The target is a LytTR family transcriptional regulator from Eubacteriales.

Target sequence: MELTMENVVQYTEYMFREYYHLNTEPFFSVLDTDVMWIGPGNIFVFGKIALKSYFKDGFIMPRIDMENIEFYPLQAGRDSCIVVGRFSAHTGQDTDKVAAAYQRVTVHFRQSGKNKIVKITHLHVSNEWNELMEDEVFPVRVSVQTYRYVQKLVAESSVKKRHKKIELCNDTGLQYIDSDMVVYMEAIGKHTVVHFVDKSVTIKRIIGEVAPLCPENFCRPHRGYLVNCEFISSVERCHITMVTGMIIPIPEKRYSEVREQIVEIMQSV

Starting binder: GEEEEITDEEQKILEEIKREVFEVLQSGSLDDLLELKHKIQRIIDESKNPKFKDVLKKILQILSFLYFLNTGRPTFSNNQ

Backbone model:
């Protein structure tokens, strides 16, 4: 497809689709020498030469599908046009769309010279990260989805399938909880609240009945808490810090015992 | 021949990589993410087990897309 001032909107969709299908020729072929590329985060690159050197061999990316595509021309002059748009980008159905982001773009096209050659002079791409918490680079939902995918891949690779599910019998049947995704559990009244990274589930069982059902990577530092040691960030006198920032108390008299249990568990994992 | 099963040693490496992925995603450090991607690539380059390599490549691809979303640096094809 040849870039012209009449087709800048169509060319924008074309070059992004090709780019995400691992063909960057439509994009690089139309960059101005003094192009400015502003990427996600704090990335700011000036010049075509600098932009080409910004790429490194050895990065591997899956094919990315685009959906919900909207591109609009803004204020067009005789020799320039701005295209703005948004779309969702995801890793495709073969990965259950495990990694996805909504992206927004602004592309500035300028025509110059006797031959009316059209080039991109500016490109801005940003992600819609409206779910970021303080100091996060990725939304919690994206982090959890990515981790679940990695967990699935690693679990499926095991020759000896070891189910790490906690089996609970209730009044109406059996309930299974995937212990790999549990960060910690706490006692609330006569119930146990199971805290995953992205949600909580209440079990109508006391925590003392749940504890013996947990796999070997769980520790009980306190009467009211069970922790998944794989999610421990630090162990200090009087408390455990989980990777989510949650603080779990350790009674002073039990600190040495609990610390030794956690160390032993972490060495066996 | 046929693909070999993933050994106990290789499975331990995958479990370690899994933990490192979680830690990187929680910290949000792009430098740590890039370092983890390089570690995975080295393990892939050193291994002869296709099943083990395939799992690592899938992990690397997802991490690479997350890195791209934050840096704008794509890679092209599985051979690069």
């Amino acid at each position: 497809m040849e870039l012209t001032m009449e087709n800048v909107v169509q060319y924008t969709e074309y070059m992004f689709r090709e780019y995400y299908h691992l063909n960057t020729e439509p994009f690089f072929s139309v960059l101005d020498t003094d192009v400015m590329w502003i990427g996600p985060g704090n990335i700011f690159v000036f010049g075509k030469i600098a932009l080409k050197s910004y790429f490194k061999d050895g990065f591997i990316m899956p094919r990315i599908d685009m959906e919900n595509i909207e591109f609009y021309p803004l204020q067009a002059g005789r020799d320039s046009c701005i295209v703005v748009g948004r779309f969702s980008a995801h890793t495709g159905q073969d990965t259950d769309k495990v990694a996805a982001a909504y992206q927004r773009v602004t592309v500035h096209f300028r025509q110059s010279g006797k031959n009316k050659i059209v080039k991109i002079t500016h490109l801005h791409v940003s992600n819609e990260w409206n779910e970021l918490m303080e100091d996060e680079v990725f939304p919690v939902r994206v982090s959890v989805q990515t981790y679940r995918y990695v967990q699935k891949l690693v679990a499926e690779s095991s020759v000896k399938k070891r189910h790490k599910k906690i089996e609970l019998c209730n009044d109406t049947g059996l309930q299974y909880i995937d212990s790999d995704m549990v960060v910690y559990m706490e006692a609330i009244g006569k119930h146990t609240v199971v805290h995953f990274v992205d949600k909580s589930v209440t079990i109508k069982r006391i925590i003392g009945e749940v504890a013996p059902l947990c796999p070997e990577n769980f520790c009980r530092p306190h009467r009211g808490y069970l922790v998944n040691c794989e999610f421990i960030s630090s162990v200090e006198r009087c408390h455990i810090t989980m990777v989510t920032g949650m603080i779990i108390p350790i009674p002073e008299k039990r600190y040495s015992e609990v610390r030794e249990q956690i160390v032993e568990i972490m060495q066996s994992v | 021949g046929e693909e070999e099963e993933i050994t106990d040693e290789e499975q331990k490496i995958l479990e370690e990589i899994k933990r490192e992925v979680f830690e990187v995603l929680q910290s949000g450090s792009l430098d740590d993410l890039l370092e983890l991607k390089h570690k995975i690539q080295r393990i892939i380059d050193e291994s002869k087990n296709p099943k083990f390599k395939d799992v690592l490549k899938k992990i690397l691809q997802i991490l690479s897309f997350l890195y791209f979303l934050n840096t704008g640096r794509p890679t092209f094809s599985n051979n690069q």

All structures and binding effects here are computer predictions, not measurements.

## Design 1: E15Y, K37I, S64A, L66Y

Binder E15 touches target V154, S64 hydrogen-bonds to target I60, L66 rests on target F138 and T146, and K37 has no lasting partner. What follows from the changes is a predicted gain in binding. Y15 reaches target E230, M266 and V269, while Y66 lies against target V142 and hydrogen-bonds to S143. The tyrosines may outweigh the bond A64 gives up, though neither is tested alone. This becomes the best design so far.

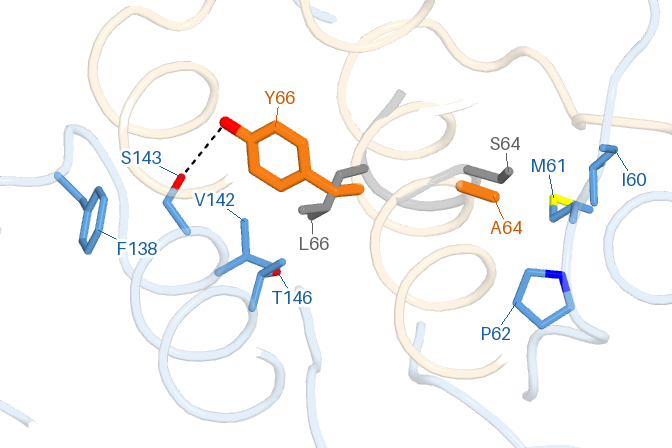
L66Y and S64A near target I60, V142 and S143, with old side chains gray, new ones orange and target residues blue. Only one of the repeated predictions is pictured each time, with dashes for its possible hydrogen bonds; the discussion ignores those that don't recur across predictions.

## Design 2: Q11K, F22H, L63E, F76A

Binder Q11 hydrogen-bonds to target V154, S157 and S158, and F22 sits among target F138, Y147, F231 and V243. L63 grazes target T146, and F76 touches target L22. Modeling suggests a large loss of affinity, with no reliable pose. Polar histidine may suit that hydrophobic patch poorly. Design 1 stays the base until another beats it.

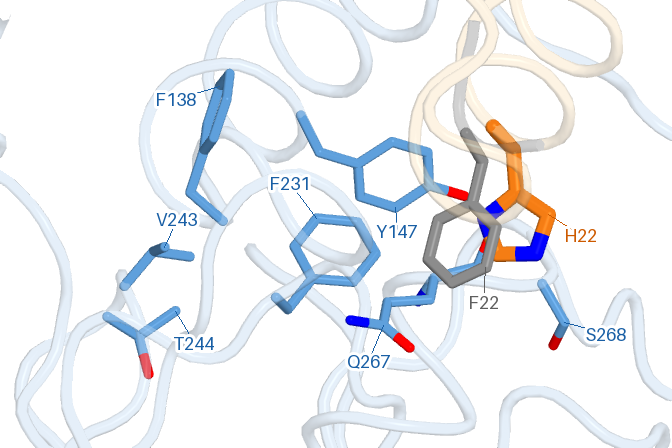
F22H near target F138, Y147, F231 and V243.

## Design 3: K18F, L25M, R73H

Binder K18 lies along target Y147, V150, Q151 and V154 and forms a salt bridge with E230. L25 contacts target F138, S143, T146 and Y147, and R73 hydrogen-bonds to target Y54. Introduce these changes and you get a steep decline in predicted binding. F18 finds target F231 but cannot make the salt bridge, M25 keeps only T146 and Y147, and H73 loses the hydrogen bond. Any of these losses could matter.

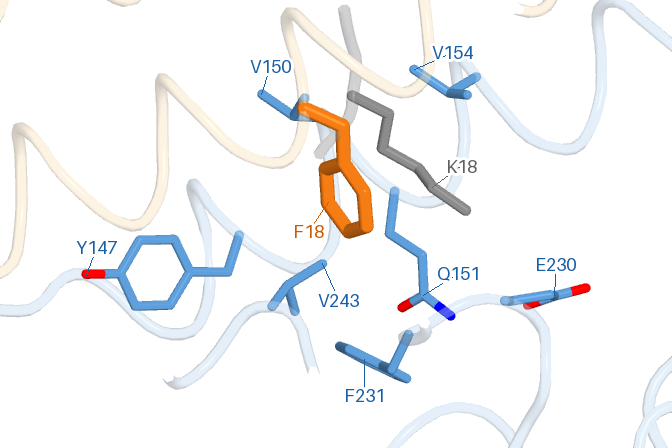
K18F near target V150, Q151, E230 and F231.

## Design 4: K18Q, F22M, L25M

Binder K18, F22 and L25 line one face of helix 1, and all touch target Y147. When the changes are modeled, the complex is strongly destabilized. Neutral Q18 loses the salt bridge, M22 retains only Y147, and M25 slips off F138. Thinner coverage of this patch probably contributes.

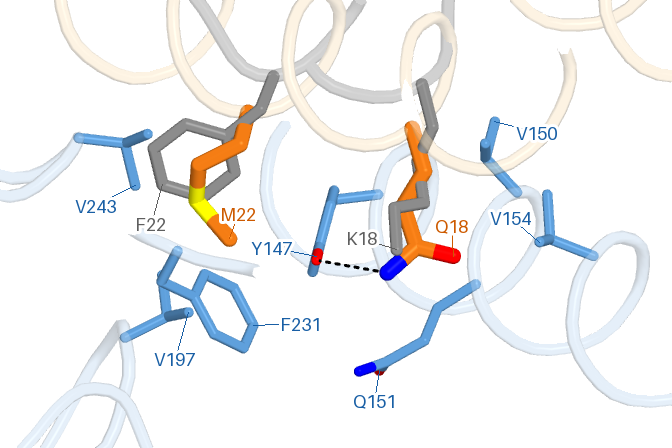
K18Q and F22M near target Y147, V154 and F231.

## Design 5: K18T, Q41V, I62Y

Besides K18, this changes binder Q41, which skims target I60, and I62, which nestles against target V98, T146 and Y149. Predicted binding is severely impaired, and the binder's placement is uncertain. Threonine gives up the charge at 18, and tyrosine may be too bulky at 62.

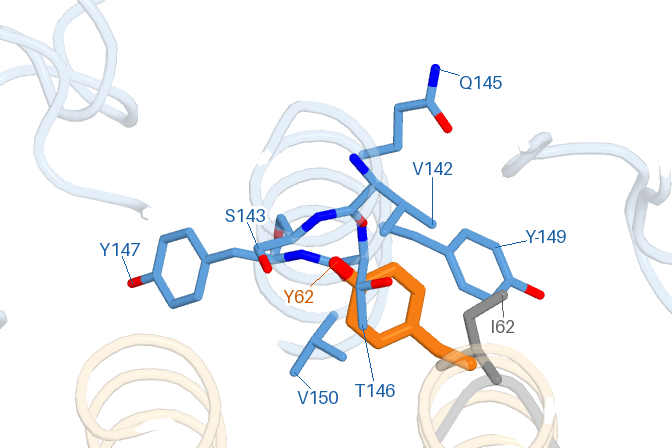
I62Y laid onto the earlier design's pose, near target T146 and Y149.

## Design 6: L60I, Q61F, L69S, G72I

Binder L60 brushes target I60, Q61 touches target P62, and L69 contacts target A101 and V142. The backbones of L69 and G72 bond to target N127 and Y19, respectively. Modeling suggests much weaker affinity and yields no dependable pose. Serine removes hydrophobic bulk, and isoleucine may strain the loop at 72, but the cause is unresolved.

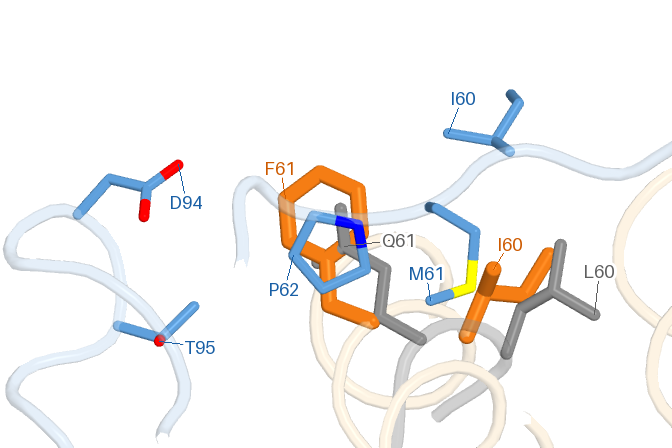
Q61F and L60I near target I60, P62 and D94.

## Design 7: Q11T, L25V, L60V

Binder Q11 bonds to the target's V154–S158 stretch, L25 spans target F138 to Y147, and L60 is peripheral. Make these changes and predicted binding falls sharply. T11 loses the hydrogen bonds and V25 reaches only target S143, so both may be too short.

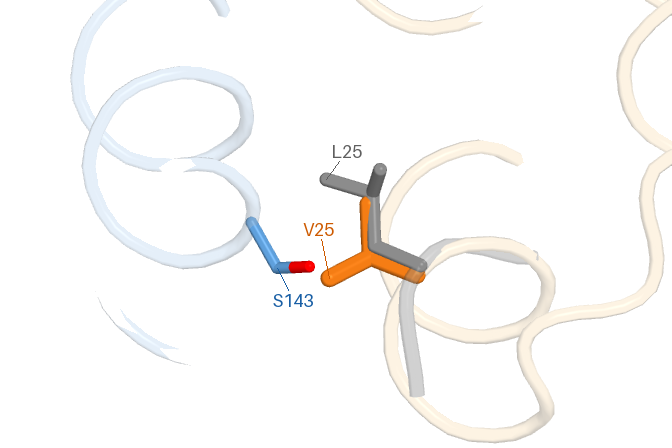
L25V beside target S143, with the old binder laid onto the new pose.

## Design 8: E5Q, F22P, F76M

Binder E5 grazes target V159, F22 covers the patch around target F231, and F76 touches target L22. The modeled complex is much less stable. M76 adds contacts with target F59, I60 and M61, but P22 keeps only Y147. Proline also lacks the backbone NH a helix needs, making it the likeliest liability.

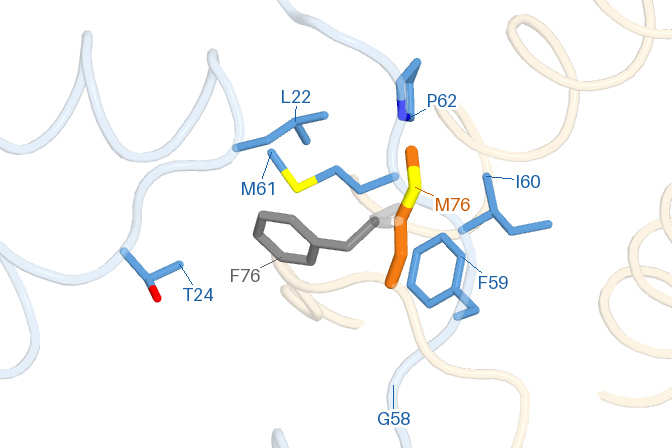
F76M near target L22, F59, I60 and M61.

## Design 9: L25H, Q61E, R73S, P74L

Binder L25 lies by target T146, Q61 by target P62, R73 by target Y54, and P74 by target Y19 and F55. What follows is a predicted impairment of binding. H25 shifts to target V142 and V144, and S73 hardly reaches Y54. E61 gains a hydrogen bond but sits near target D94, where like charges probably repel.

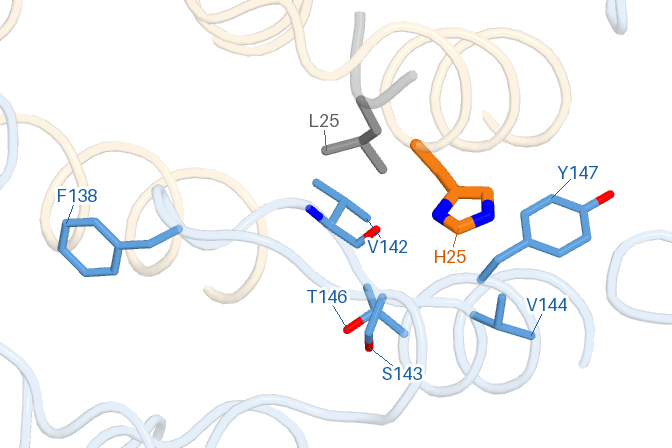
L25H near target F138, V142, V144 and T146.

## Design 10: E5V, Y15T, F76Y

Binder E5 is marginal, Y15 rests on target E230, M266 and V269, and F76 meets target L22. Modeling suggests the binder loses affinity. Y76 moves to target F59, while T15 only skims V154. K18's salt bridge and F22's contacts with target F231 and V243 also vanish, so Y15 may help seat helix 1.

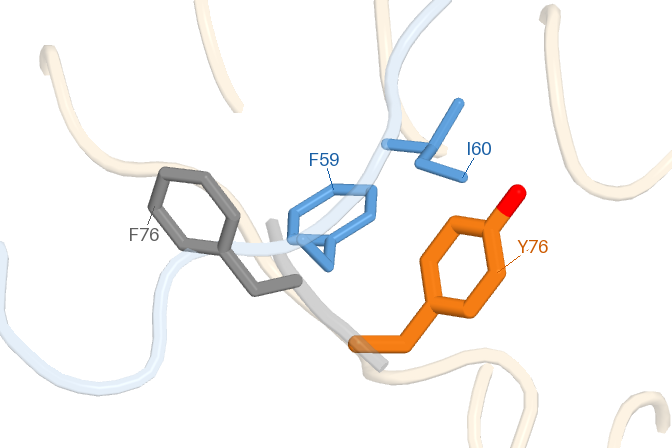
F76Y near target F59 and I60, with the old binder laid onto the new pose.

## Design 11: Q11M, L69I, T75V, F76Y

Binder Q11 bonds to target S157, L69 touches target A101 and V142, T75 lies along target F59–M61, and F76 meets target L22. Introduce these changes and predicted binding hardly shifts. M11 loses its hydrogen bonds, while V75 pairs backbones with target I60 and Y76 bonds to target Y54 and K56. Gains and losses may cancel, and design 1 stays.

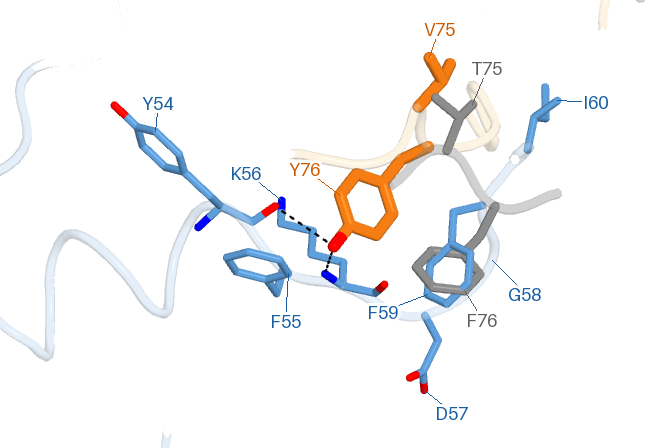
F76Y and T75V along target Y54–I60, with the old binder laid onto the new pose.

## Design 12: L69I, R73F, T75V

The changes to binder L69 and T75 return, joined by one at R73, which touches only target Y54. When this is modeled, the complex is stabilized. I69 and V75 behave as before, and F73 settles among target W37, I43, L51, Y54 and F55. That hydrophobic pocket plausibly prefers a ring to a charge, although R73F is not isolated. This is now the best design so far.

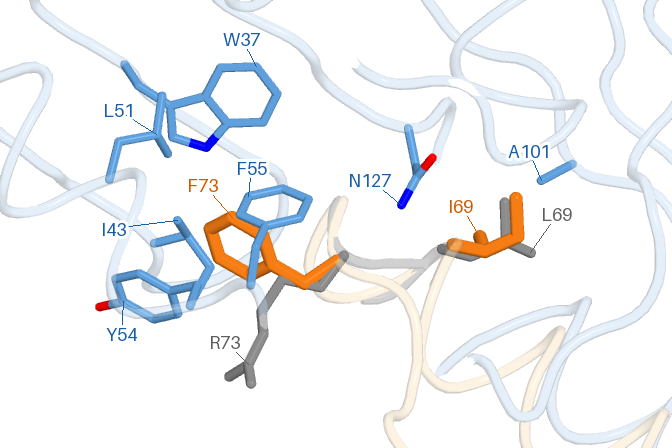
R73F and L69I near target W37, I43, F55 and A101.

## Design 13: L14K, H38M, N79A

Binder L14 leans on target V154, H38 has no regular partner, and N79 grazes target K56. The predicted result is weaker binding. K14 hydrogen-bonds to target V154 and S157, and M38 reaches target I60. However, K18 leaves target Y147 and V150, and Q11 loses a bond, so the new contacts may displace better ones.

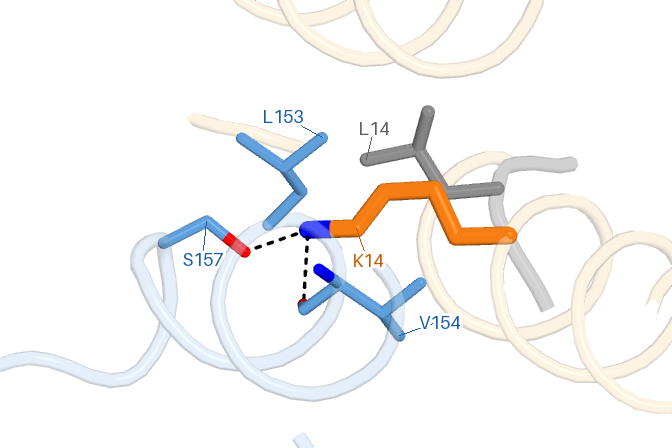
L14K near target L153, V154 and S157.

## Design 14: F22H, L25W, V55I, F73M

Binder F22 and L25 share target F138 and Y147, V55 skims target L153, and F73 fills the W37 pocket. Modeling suggests a major loss of affinity. M73 keeps the same pocket partners, but H22 and W25 both lose F138, which points tentatively to helix 1.

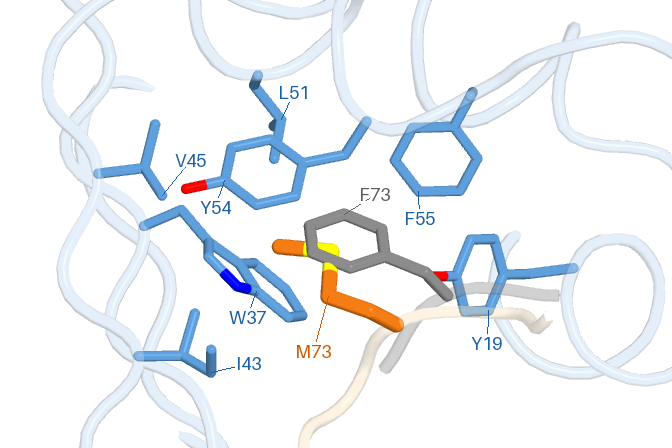
F73M among target W37, I43, L51, Y54 and F55.

## Design 15: F65L, Y66F, G72R, F73L

Binder F65 sits against target I64, A89–T91, A99 and V142. Y66 bonds to target S143, G72 bonds to target Y19, and F73 occupies its pocket. With these changes, predicted binding drops steeply. L65 covers less, F66 lacks the bonding hydroxyl, and L73 keeps only target Y54 and F55. R72's new bonds to target Y20 and Q103 apparently cannot compensate.

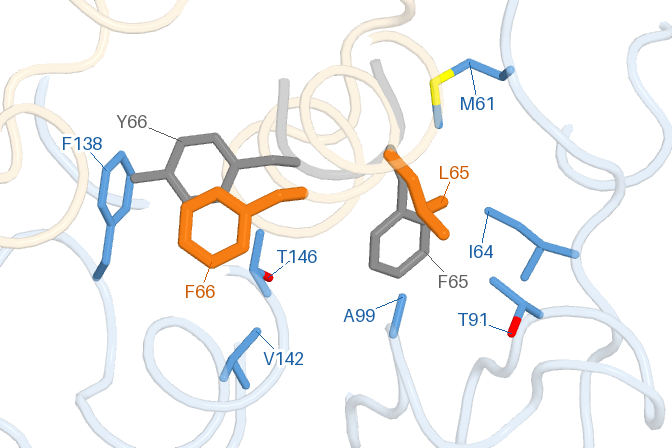
F65L and Y66F near target I64, T91, V142 and T146.

## Design 16: H38A, I62L, F65W

Binder H38 has no lasting contact, I62 touches target T146 and Y149, and F65 lies by target T91 and A99. The modeled complex is destabilized. L62 keeps the same partners and W65 adds target P62, A100 and A101, so the contacts do not explain the decline.

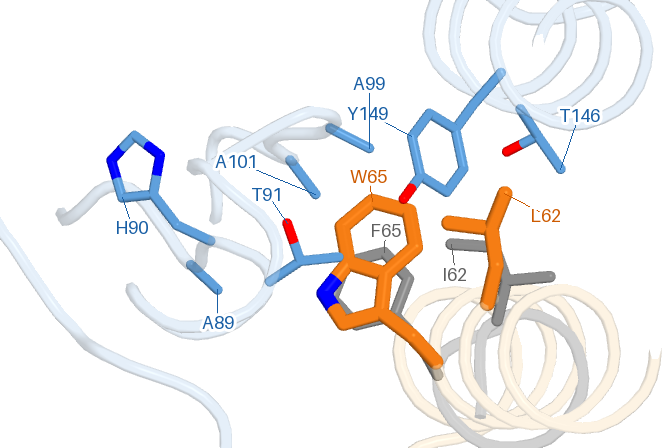
F65W and I62L near target T91, A99, T146 and Y149.

## Design 17: F22L, Q26V, Q61K

Binder F22 contacts target V137, F138 and Y147, Q26 grazes target V137–P139, and Q61 touches target M61 and P62. What follows is a predicted enhancement of binding. L22 reaches target F231 and V243 while holding F138 and Y147, V26 rests on F138, and K61 forms a salt bridge with target D94. Better hydrophobic fit and matched charges may both help, and all three changes are kept.

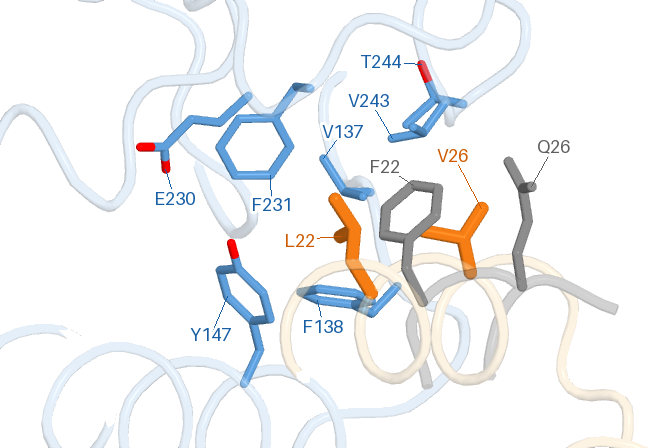
F22L and Q26V near target F138, Y147, F231 and V243.

## The final design

Design 17 is the overall best, with a confidently modeled interface and far better predicted binding than the start. It combines the changes from designs 1, 12 and 17.

Final binder: GEEEEITDEEQKILYEIKREVLEVLVSGSLDDLLELIHKIQRIIDESKNPKFKDVLKKILKILAFYYFINTGFPVFSNNQ

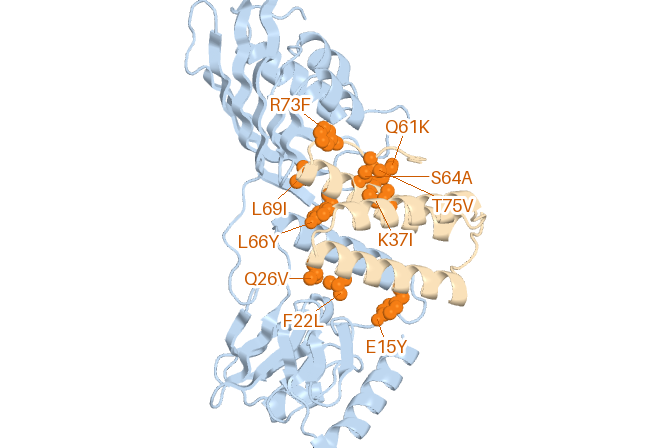
The final complex, with the target pale blue, the binder pale orange and side chains that differ from the start as orange spheres.

## What this target wants

On binder helix 1, the predictions favor Y15 near target M266, K18 paired with target E230, and leucines at 22 and 25 with V26 over the target's F138 and Y147 patch. On helix 3, they favor K61 opposite target D94, I62 against target Y149, F65 by target T91, and Y66 bonded to target S143. In the following loop, they favor F73 in the target's W37 pocket and backbone pairing between V75 and target I60.

They disfavor removing the charge at 18, histidine or proline at 22, an acid at 61, and every replacement tried at 25 and 65. Since changes always come in groups, these preferences are inferences, and extra contacts alone do not ensure better predicted binding.